# Antibody replacements against a FeoA-like domain

The target is the ferrous iron transporter FeoA-like domain-containing protein from Blastopirellula.

Target sequence: MMPLDMLPIGQSAEIAEVLGDQNDVKRLAEMGLSAGVVVQVVQQGSPCIVRVAGSTLCFRECDHLQIFVQPVASVA

Starting antibody Fv, each chain numbered sequentially: VH: EVQLQQSGAELVRPGALVKLSCKASGFTITNSAIHWVKQRPEQGLELIGWINLALGVTIYDPKFQDKASITADTSSNTAYLQLSSLTSEDTAVYYCAREGELLNMYWGQGTTLTVSS VL: DIKMTQSPSSMSASLGESVTITCKASRDFESIVSWYQQKPWKSPKTLIYYISNLADGVPSRFSGSGSGQDYSLTISSLESDDTATYYCLQNAYGEYTFGSGTKLELK

Predicted starting complex, target first:
């Protein structure tokens, strides 16, 4: 698993963990950014922009938040 | 092609409840966020809230938290907006919109709601 | 709470002129901003998404720009069909905020 901010633009990965202050983690989960969810990176940096099941979400990682991802399993 | 077909105009009395529909075609509502937007006569656009079924998320603007209920039905591919305790302030056109990439929105035709005593 | 201050609220302009409509965010979120056109009795239509991308079928005389708190829509070579109300929309942290609108009339 790797940090979300190292995922290449256009690539998708599954959220493995969201770490940070309890309130920040809860806020992201309420917006749909939680473990098991697949995200596609649209923009890296500040802000980070991801596409998630048809929604576009924009957030800034400098708010004591770390998102870790893992590869999406291939479907044959 | 992507289309959102909204239900017909409604004329209702104050204190009543109404449920507006937004039927999607050309995409499945489980793979998109559906937004609801209010526009009072001669006024601007206000976001009511949005639903994303795949994420299990429904978000409301605070002004509408006690007024609106947004739901969706995957078997009919339809999103719904329910408005309760209607007053004259709820007289407006209500739009649904599908969120495309980066806020490239695809809009329904709107439903006119008139609340009249 | 994020607010979008849109200006001007209304304007008149002549055919062939260029006009610029602005939206200012209350905070610096470096967010996604889109622009919509709404003609009377019609639903809104997307013109520009993600600050500067033209939506399908939108003429290149429409352009968008901006960063930080300041965003603008420019319409060059105005045509009579451009008579409409224009709105910006911002998405930051899942919060969506419309500007108050700019009514454009051609004379």
């Amino acid at each position: 698993m790797m940090p979300l901010d190292m995922l290449p633009i256009g690539q998708s990965a599954e959220i493995a963990e969201v770490l940070g202050d309890q309130n920040d983690v809860k806020r992201l989960a309420e917006m749909g950014l939680s473990a098991g969810v697949v995200v596609q990176v649209v923009q890296q940096g500040s802000p980070c922009i991801v596409r998630v099941a048809g929604s576009t979400l924009c957030f800034r990682e400098c708010d004591h938040l770390q998102i870790f991802v893992q590869p999406v399993a291939s479907v044959a | 092609e992507v289309q959102l077909q909204q239900s017909g105009a409604e004329l209702v009395r104050p204190g009543a409840l109404v449920k507006l529909s937004c039927k999607a075609s050309g995409f499945t509502i489980t793979n998109s966020a559906i937004h609801w937007v209010k526009q009072r006569p001669e006024q601007g656009l206000e976001l009511i809230g949005w639903i994303n079924l795949a994420l299990g998320v429904t978000i409301y603007d605070p002004k509408f938290q006690d007024k609106a209920s947004i739901t969706a039905d995957t078997s009919s591919n339809t999103a719904y907006l329910q408005l309760s305790s209607l007053t004259s302030e709820d007289t407006a056109v209500y739009y649904c919109a599908r969120e495309g990439e980066l806020l490239n929105m695809y809009w329904g035709q709107g439903t006119t709601l008139t609340v009249s005593s | 709470d994020i607010k979008m201050t849109q200006s001007p609220s209304s304007m008149s302009a002549s055919l062939g002129e260029s006009v610029t409509i602005t939206c200012k965010a209350s905070r610096d979120f470096e967010s996604i901003v889109s622009w919509y056109q709404q003609k009377p009795w019609k639903s809104p239509k997307t013109l520009i998404y993600y600050i500067s991308n033209l939506a399908d079928g939108v003429p290149s005389r429409f352009s968008g720009s901006g960063s930080g708190q300041d965003y603008s829509l420019t319409i060059s070579s105005l045509e009579s069909d451009d008579t409409a109300t224009y709105y910006c929309l911002q998405n930051a942290y899942g919060e969506y905020t419309f500007g108050s609108g700019t009514k454009l009339e051609l004379k």

All structures and binding outcomes here are computational predictions, and none has been measured.

## The light-chain loops and HC CDR3

Problem 1. Binder residues are marked HC (heavy chain) or LC (light chain); unmarked residues are the target's. LC Ala92 only grazes Cys58. What does LC A92L do?

Solution. Predicted binding is improved, and this design becomes the parent for the next round. Leucine packs against Cys58 and Phe59, probably covering hydrophobic surface beyond alanine's reach.

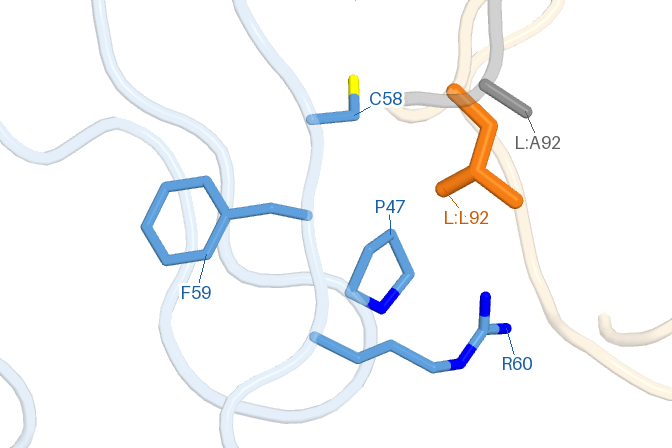
LC A92L near Cys58 and Phe59, with the old side chain gray, the new one orange and target residues blue. In every panel, a dashed line is a polar contact in that particular model; the text counts only contacts that most of the models share.

Problem 2. HC Leu102 rests on Val42 and hydrogen-bonds through its backbone to Thr56. How does HC L102I compare?

Solution. The ranking is about level, so the parent stays. Isoleucine packs on both residues without that bond, apparently an even trade.

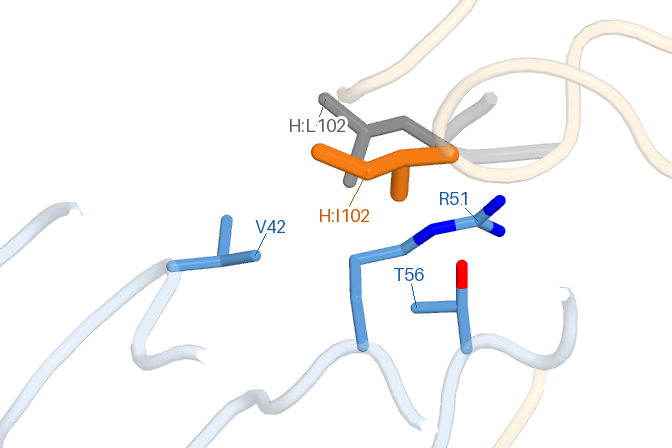
HC L102I near Val42, Arg51 and Thr56.

Problem 3. LC Asn91 hydrogen-bonds to the Thr56 backbone, while LC Gly94 brushes Met31 and Cys58. What follows from LC N91R with LC G94A?

Solution. The pair ranks lower. Arginine keeps the bond, but HC Ile59 leaves Met31 and LC Tyr93 stops packing on Arg60. Added bulk may displace these neighbours.

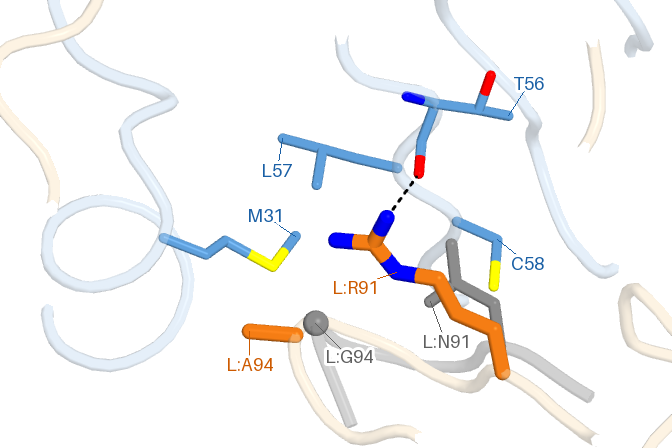
LC N91R and G94A near Met31, Thr56 and Cys58.

Problem 4. HC Asn31 skims Ala53 and Gly54; LC Ile32 packs on Ile49 and Cys58. How do HC N31D and LC I32L fare together?

Solution. The modelled interaction gets stronger, and both are carried forward. Aspartate stays peripheral and leucine packs only on Ile49, so the contacts leave the gain unexplained.

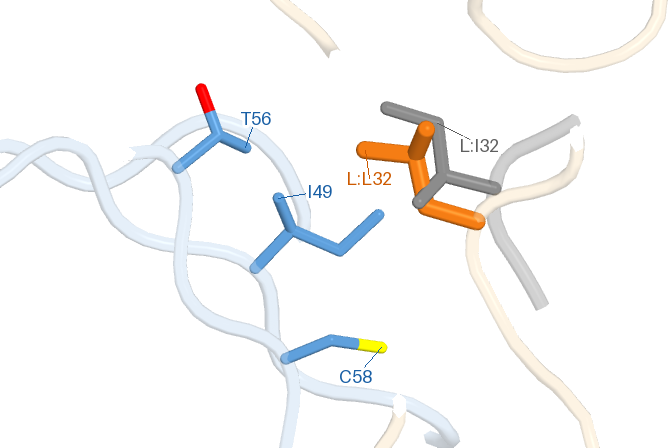
LC I32L near Ile49, Thr56 and Cys58.

## Around the target helix and Cys58

Problem 5. LC Tyr93 packs against Arg27, Leu28, Met31 and Phe59, and hydrogen-bonds to the Cys58 and Arg60 backbones. HC Leu55 covers Val52 and Ala53, HC Asp31 is peripheral, and LC Glu95 has no lasting contact. What happens with HC D31N, HC L55F, LC Y93V and LC E95Q?

Solution. The design ranks far lower, and no reliable bound arrangement emerges. Losing the broad tyrosine ring is one possible cause among four replacements.

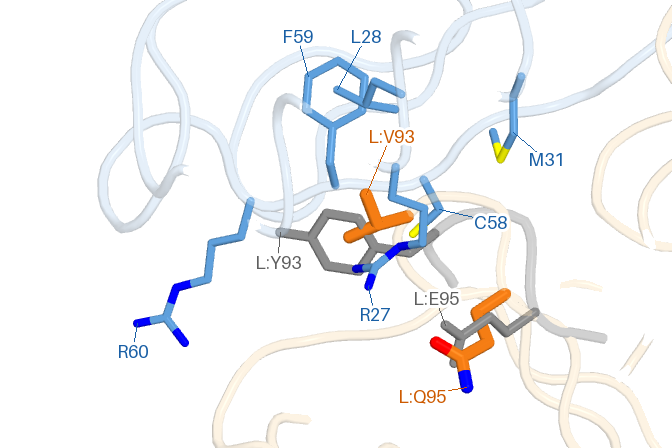
LC Y93V and E95Q with Arg27, Met31 and Phe59.

Problem 6. LC Tyr50 hydrogen-bonds to Gln43, while LC Phe29 and LC Tyr96 lightly touch Arg60 and Thr56, respectively. What if LC F29H, Y50N and Y96F accompany LC Y93T at the helix?

Solution. Predicted binding is sharply reduced. Threonine keeps Arg27, Met31 and the Cys58 bond but loses Leu28, Phe59 and Arg60; asparagine forfeits the Gln43 bond. The shorter side chains probably reach too little of the target.

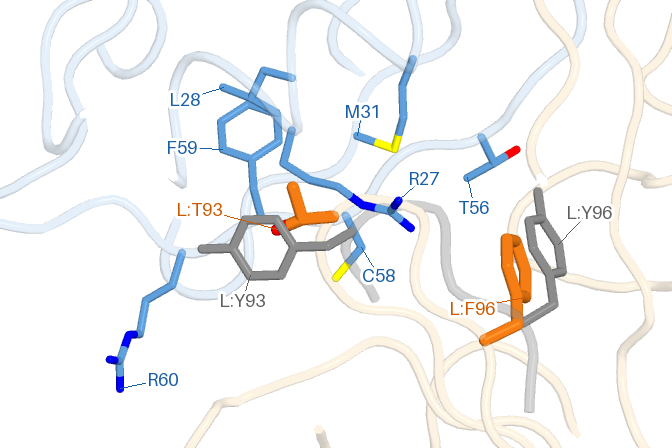
LC Y93T and Y96F with Arg27, Thr56 and Phe59.

Problem 7. HC Ser32 grazes Gly54, LC Glu30 rests on Ser46, LC Asn91 bonds to Thr56, and LC Glu95 makes no steady contact. How does HC S32D perform with LC E30L, N91L and E95P?

Solution. It is far inferior by the score, with no dependable model of the complex. Proline might distort LC CDR3, though its effect is not isolated.

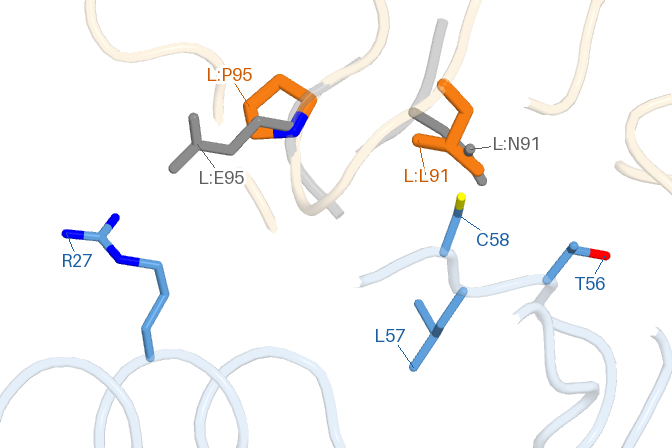
LC N91L and E95P with Arg27, Thr56 and Cys58.

Problem 8. HC Ile59 packs on Met31, HC Leu102 bonds to Thr56, LC Glu30 meets Ser46, and LC Tyr93 spans the helix and Phe59. What comes of HC I59Y, HC L102I, LC E30W and LC Y93L?

Solution. This design is predicted to bind much worse. HC Tyr59 still meets Met31, and tryptophan reaches Pro47 and Arg60. LC Leu93 preserves the packing but loses the Arg60 bond, while HC Ile102 barely engages. Hydrophobic contact at LC 93 may be insufficient, though the other replacements could be responsible.

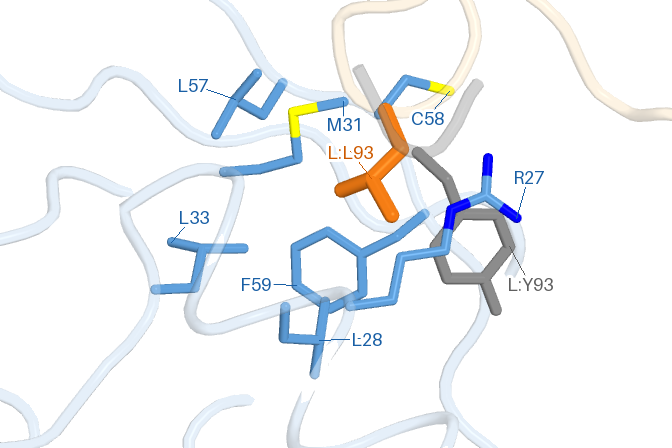
LC Y93L near Arg27, Met31 and Phe59.

## The Ser46 and Ala53 loops

Problem 9. HC Asp31 and HC Ser32 skim Gly54, HC Val57 packs on Met31, and LC Glu30 on Ser46. What is the effect of HC D31S, S32N and V57T with LC E30L?

Solution. Predicted binding is essentially unchanged, and the parent is retained. Threonine keeps Met31, serine and asparagine remain marginal, and leucine only brushes Pro47 and Arg60. A new backbone bond from HC Ala33 to Gly54 may offset lost packing.

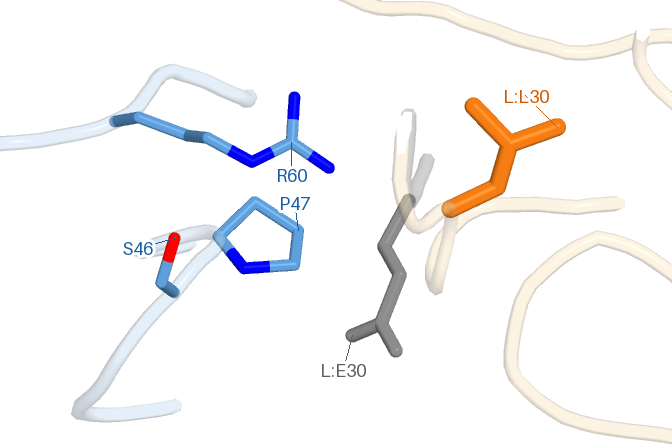
LC E30L near Ser46, Pro47 and Arg60.

Problem 10. With LC Glu30 still against Ser46, what does reversing its charge through LC E30R do?

Solution. The modelled interaction gets weaker. Arginine hydrogen-bonds to Gln43, but LC Leu32 releases Ile49 and LC Leu92 releases Phe59. That packing seems worth more than the new bond.

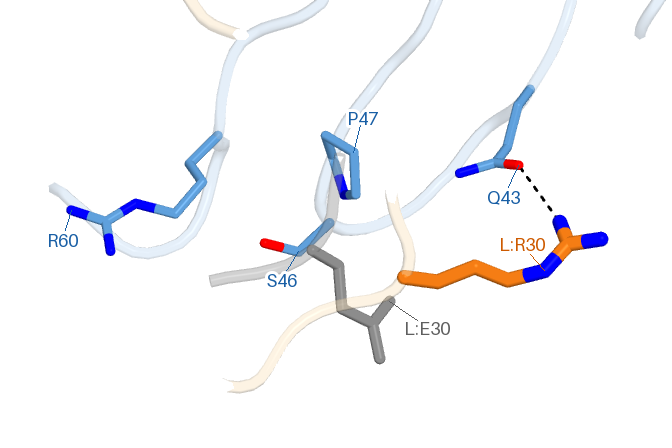
LC E30R near Gln43, Ser46 and Arg60.

Problem 11. HC Asn52 hydrogen-bonds to Ser55 and the Ala53 backbone. Where does HC N52T rank?

Solution. Far lower. Threonine holds only Ser55, and LC Tyr93 loses its packing on Arg27 and Met31. Asparagine's longer amide likely positions the binder by bridging both partners.

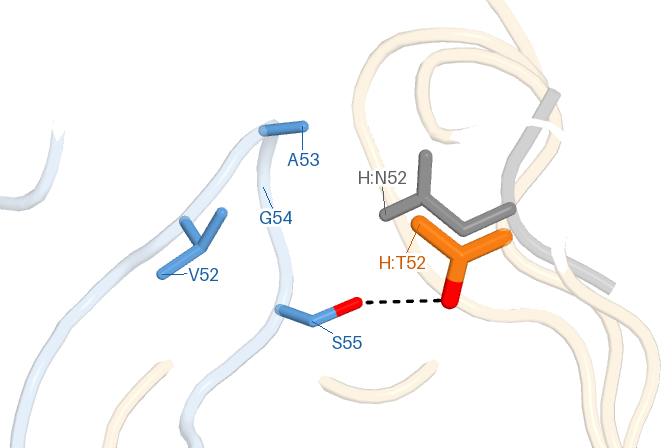
HC N52T near Ala53, Gly54 and Ser55.

## The Thr56 strand and its neighbours

Problem 12. LC Asn91 bonds to the Thr56 backbone. What does LC N91L do alone?

Solution. Predicted binding is reduced. Leucine packs on Thr56 and Cys58, but its side chain cannot hydrogen-bond. The HC Leu102 bond to Thr56 and LC Tyr93 bond to Arg60 also disappear, and these losses probably outweigh the packing.

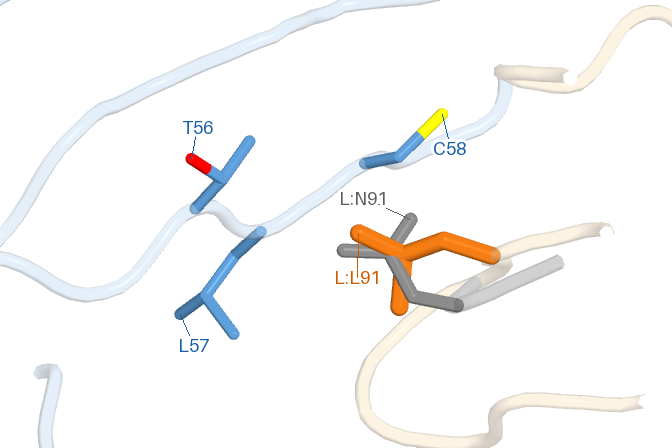
LC N91L near Thr56, Leu57 and Cys58.

Problem 13. HC Leu53 has no stable contact, HC Leu102 and LC Asn91 bond to Thr56, and LC Glu30 touches Ser46. How do HC L53S, HC L102I, LC E30Y and LC N91L combine?

Solution. The set is superior by the score and becomes the parent. Leucine packs along Thr56, Leu57 and Cys58, isoleucine on Val42 and Thr56, and tyrosine on Ser46 and Pro47; serine makes no steady contact. Neither LC N91L nor HC L102I helps alone, so the gain may reflect their joint fit or the other replacements.

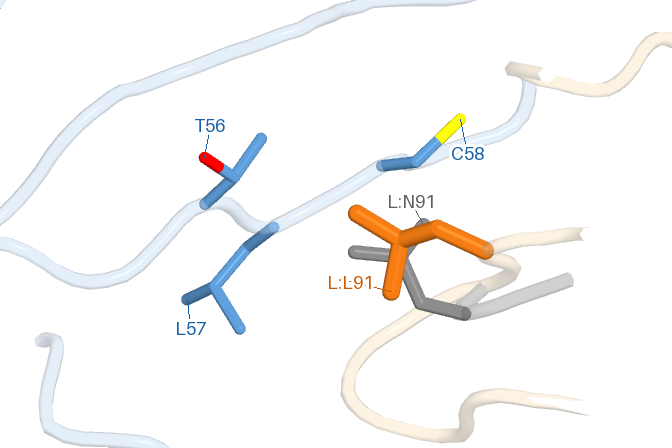
LC N91L with Thr56, Leu57 and Cys58.

Problem 14. HC Val57 packs on Met31, and LC Leu32 on Ile49. What results from HC V57T with LC L32I?

Solution. The pair ranks below the parent. Isoleucine retains Ile49, while the more polar threonine merely skims Met31. Threonine keeps that packing in round 9, so its cost may depend on context, or isoleucine may be responsible.

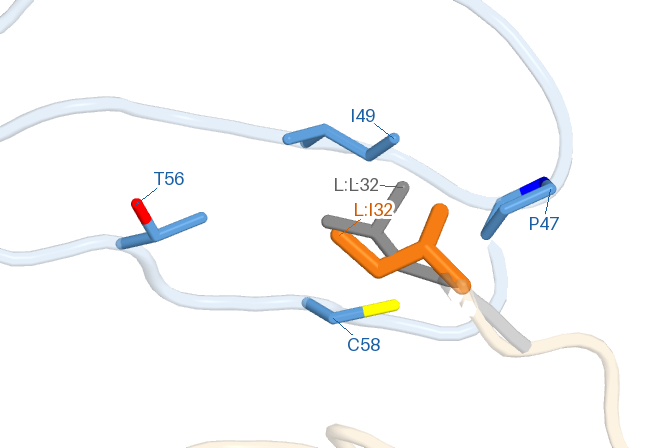
LC L32I near Pro47, Ile49 and Cys58.

Problem 15. HC Thr30 grazes Ala53, and LC Leu91 lies along Thr56 to Cys58. How do HC T30S and LC L91S fare?

Solution. They are predicted to bind worse. HC Ser30 still grazes Ala53, while LC Ser91 only brushes Cys58, probably leaving the strand poorly covered.

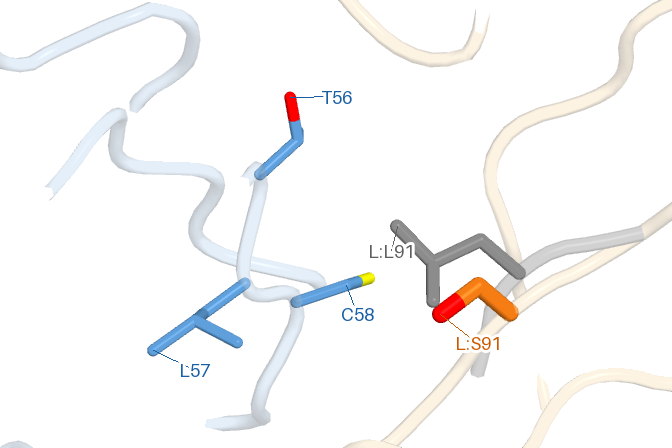
LC L91S near Thr56, Leu57 and Cys58.

## What the target wants

The best design comes from round 13 and ranks far above the start, with a moderately confident predicted interface. It carries HC N31D, L53S and L102I, plus LC E30Y, I32L, N91L and A92L.

Its sequence: VH: EVQLQQSGAELVRPGALVKLSCKASGFTITDSAIHWVKQRPEQGLELIGWINSALGVTIYDPKFQDKASITADTSSNTAYLQLSSLTSEDTAVYYCAREGEILNMYWGQGTTLTVSS VL: DIKMTQSPSSMSASLGESVTITCKASRDFYSLVSWYQQKPWKSPKTLIYYISNLADGVPSRFSGSGSGQDYSLTISSLESDDTATYYCLQLLYGEYTFGSGTKLELK

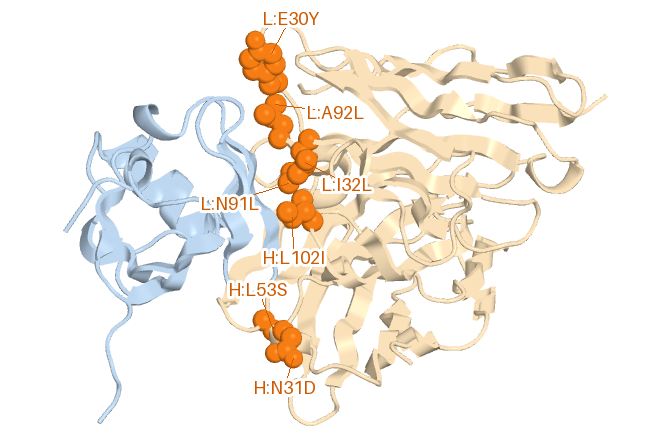
The whole final complex, with the target pale blue, the binder pale orange and side chains differing from the start as orange spheres.

The predictions favor hydrophobic cover from Thr56 to Phe59: leucine at LC 92 and, alongside its round 13 partners, at LC 91. They also favor retaining aliphatic side chains at HC 55 against Val52, HC 57 against Met31, HC 102 against Val42 and LC 32 against Ile49. Tyrosine at LC 30 fits over Ser46 and Pro47.

Among polar contacts, the clearest preference is asparagine at HC 52, bridging Ala53 and Ser55. The best model also pairs HC Glu99 with Arg51 in a salt bridge, and LC Tyr50 with Gln43 in a hydrogen bond.

The predictions argue against threonine at HC 52, arginine at LC 30 and, less directly, arginine or serine at LC 91. They favor keeping LC Tyr93 against Arg27 and Phe59: every design replacing it ranks far lower, although each carries other replacements too.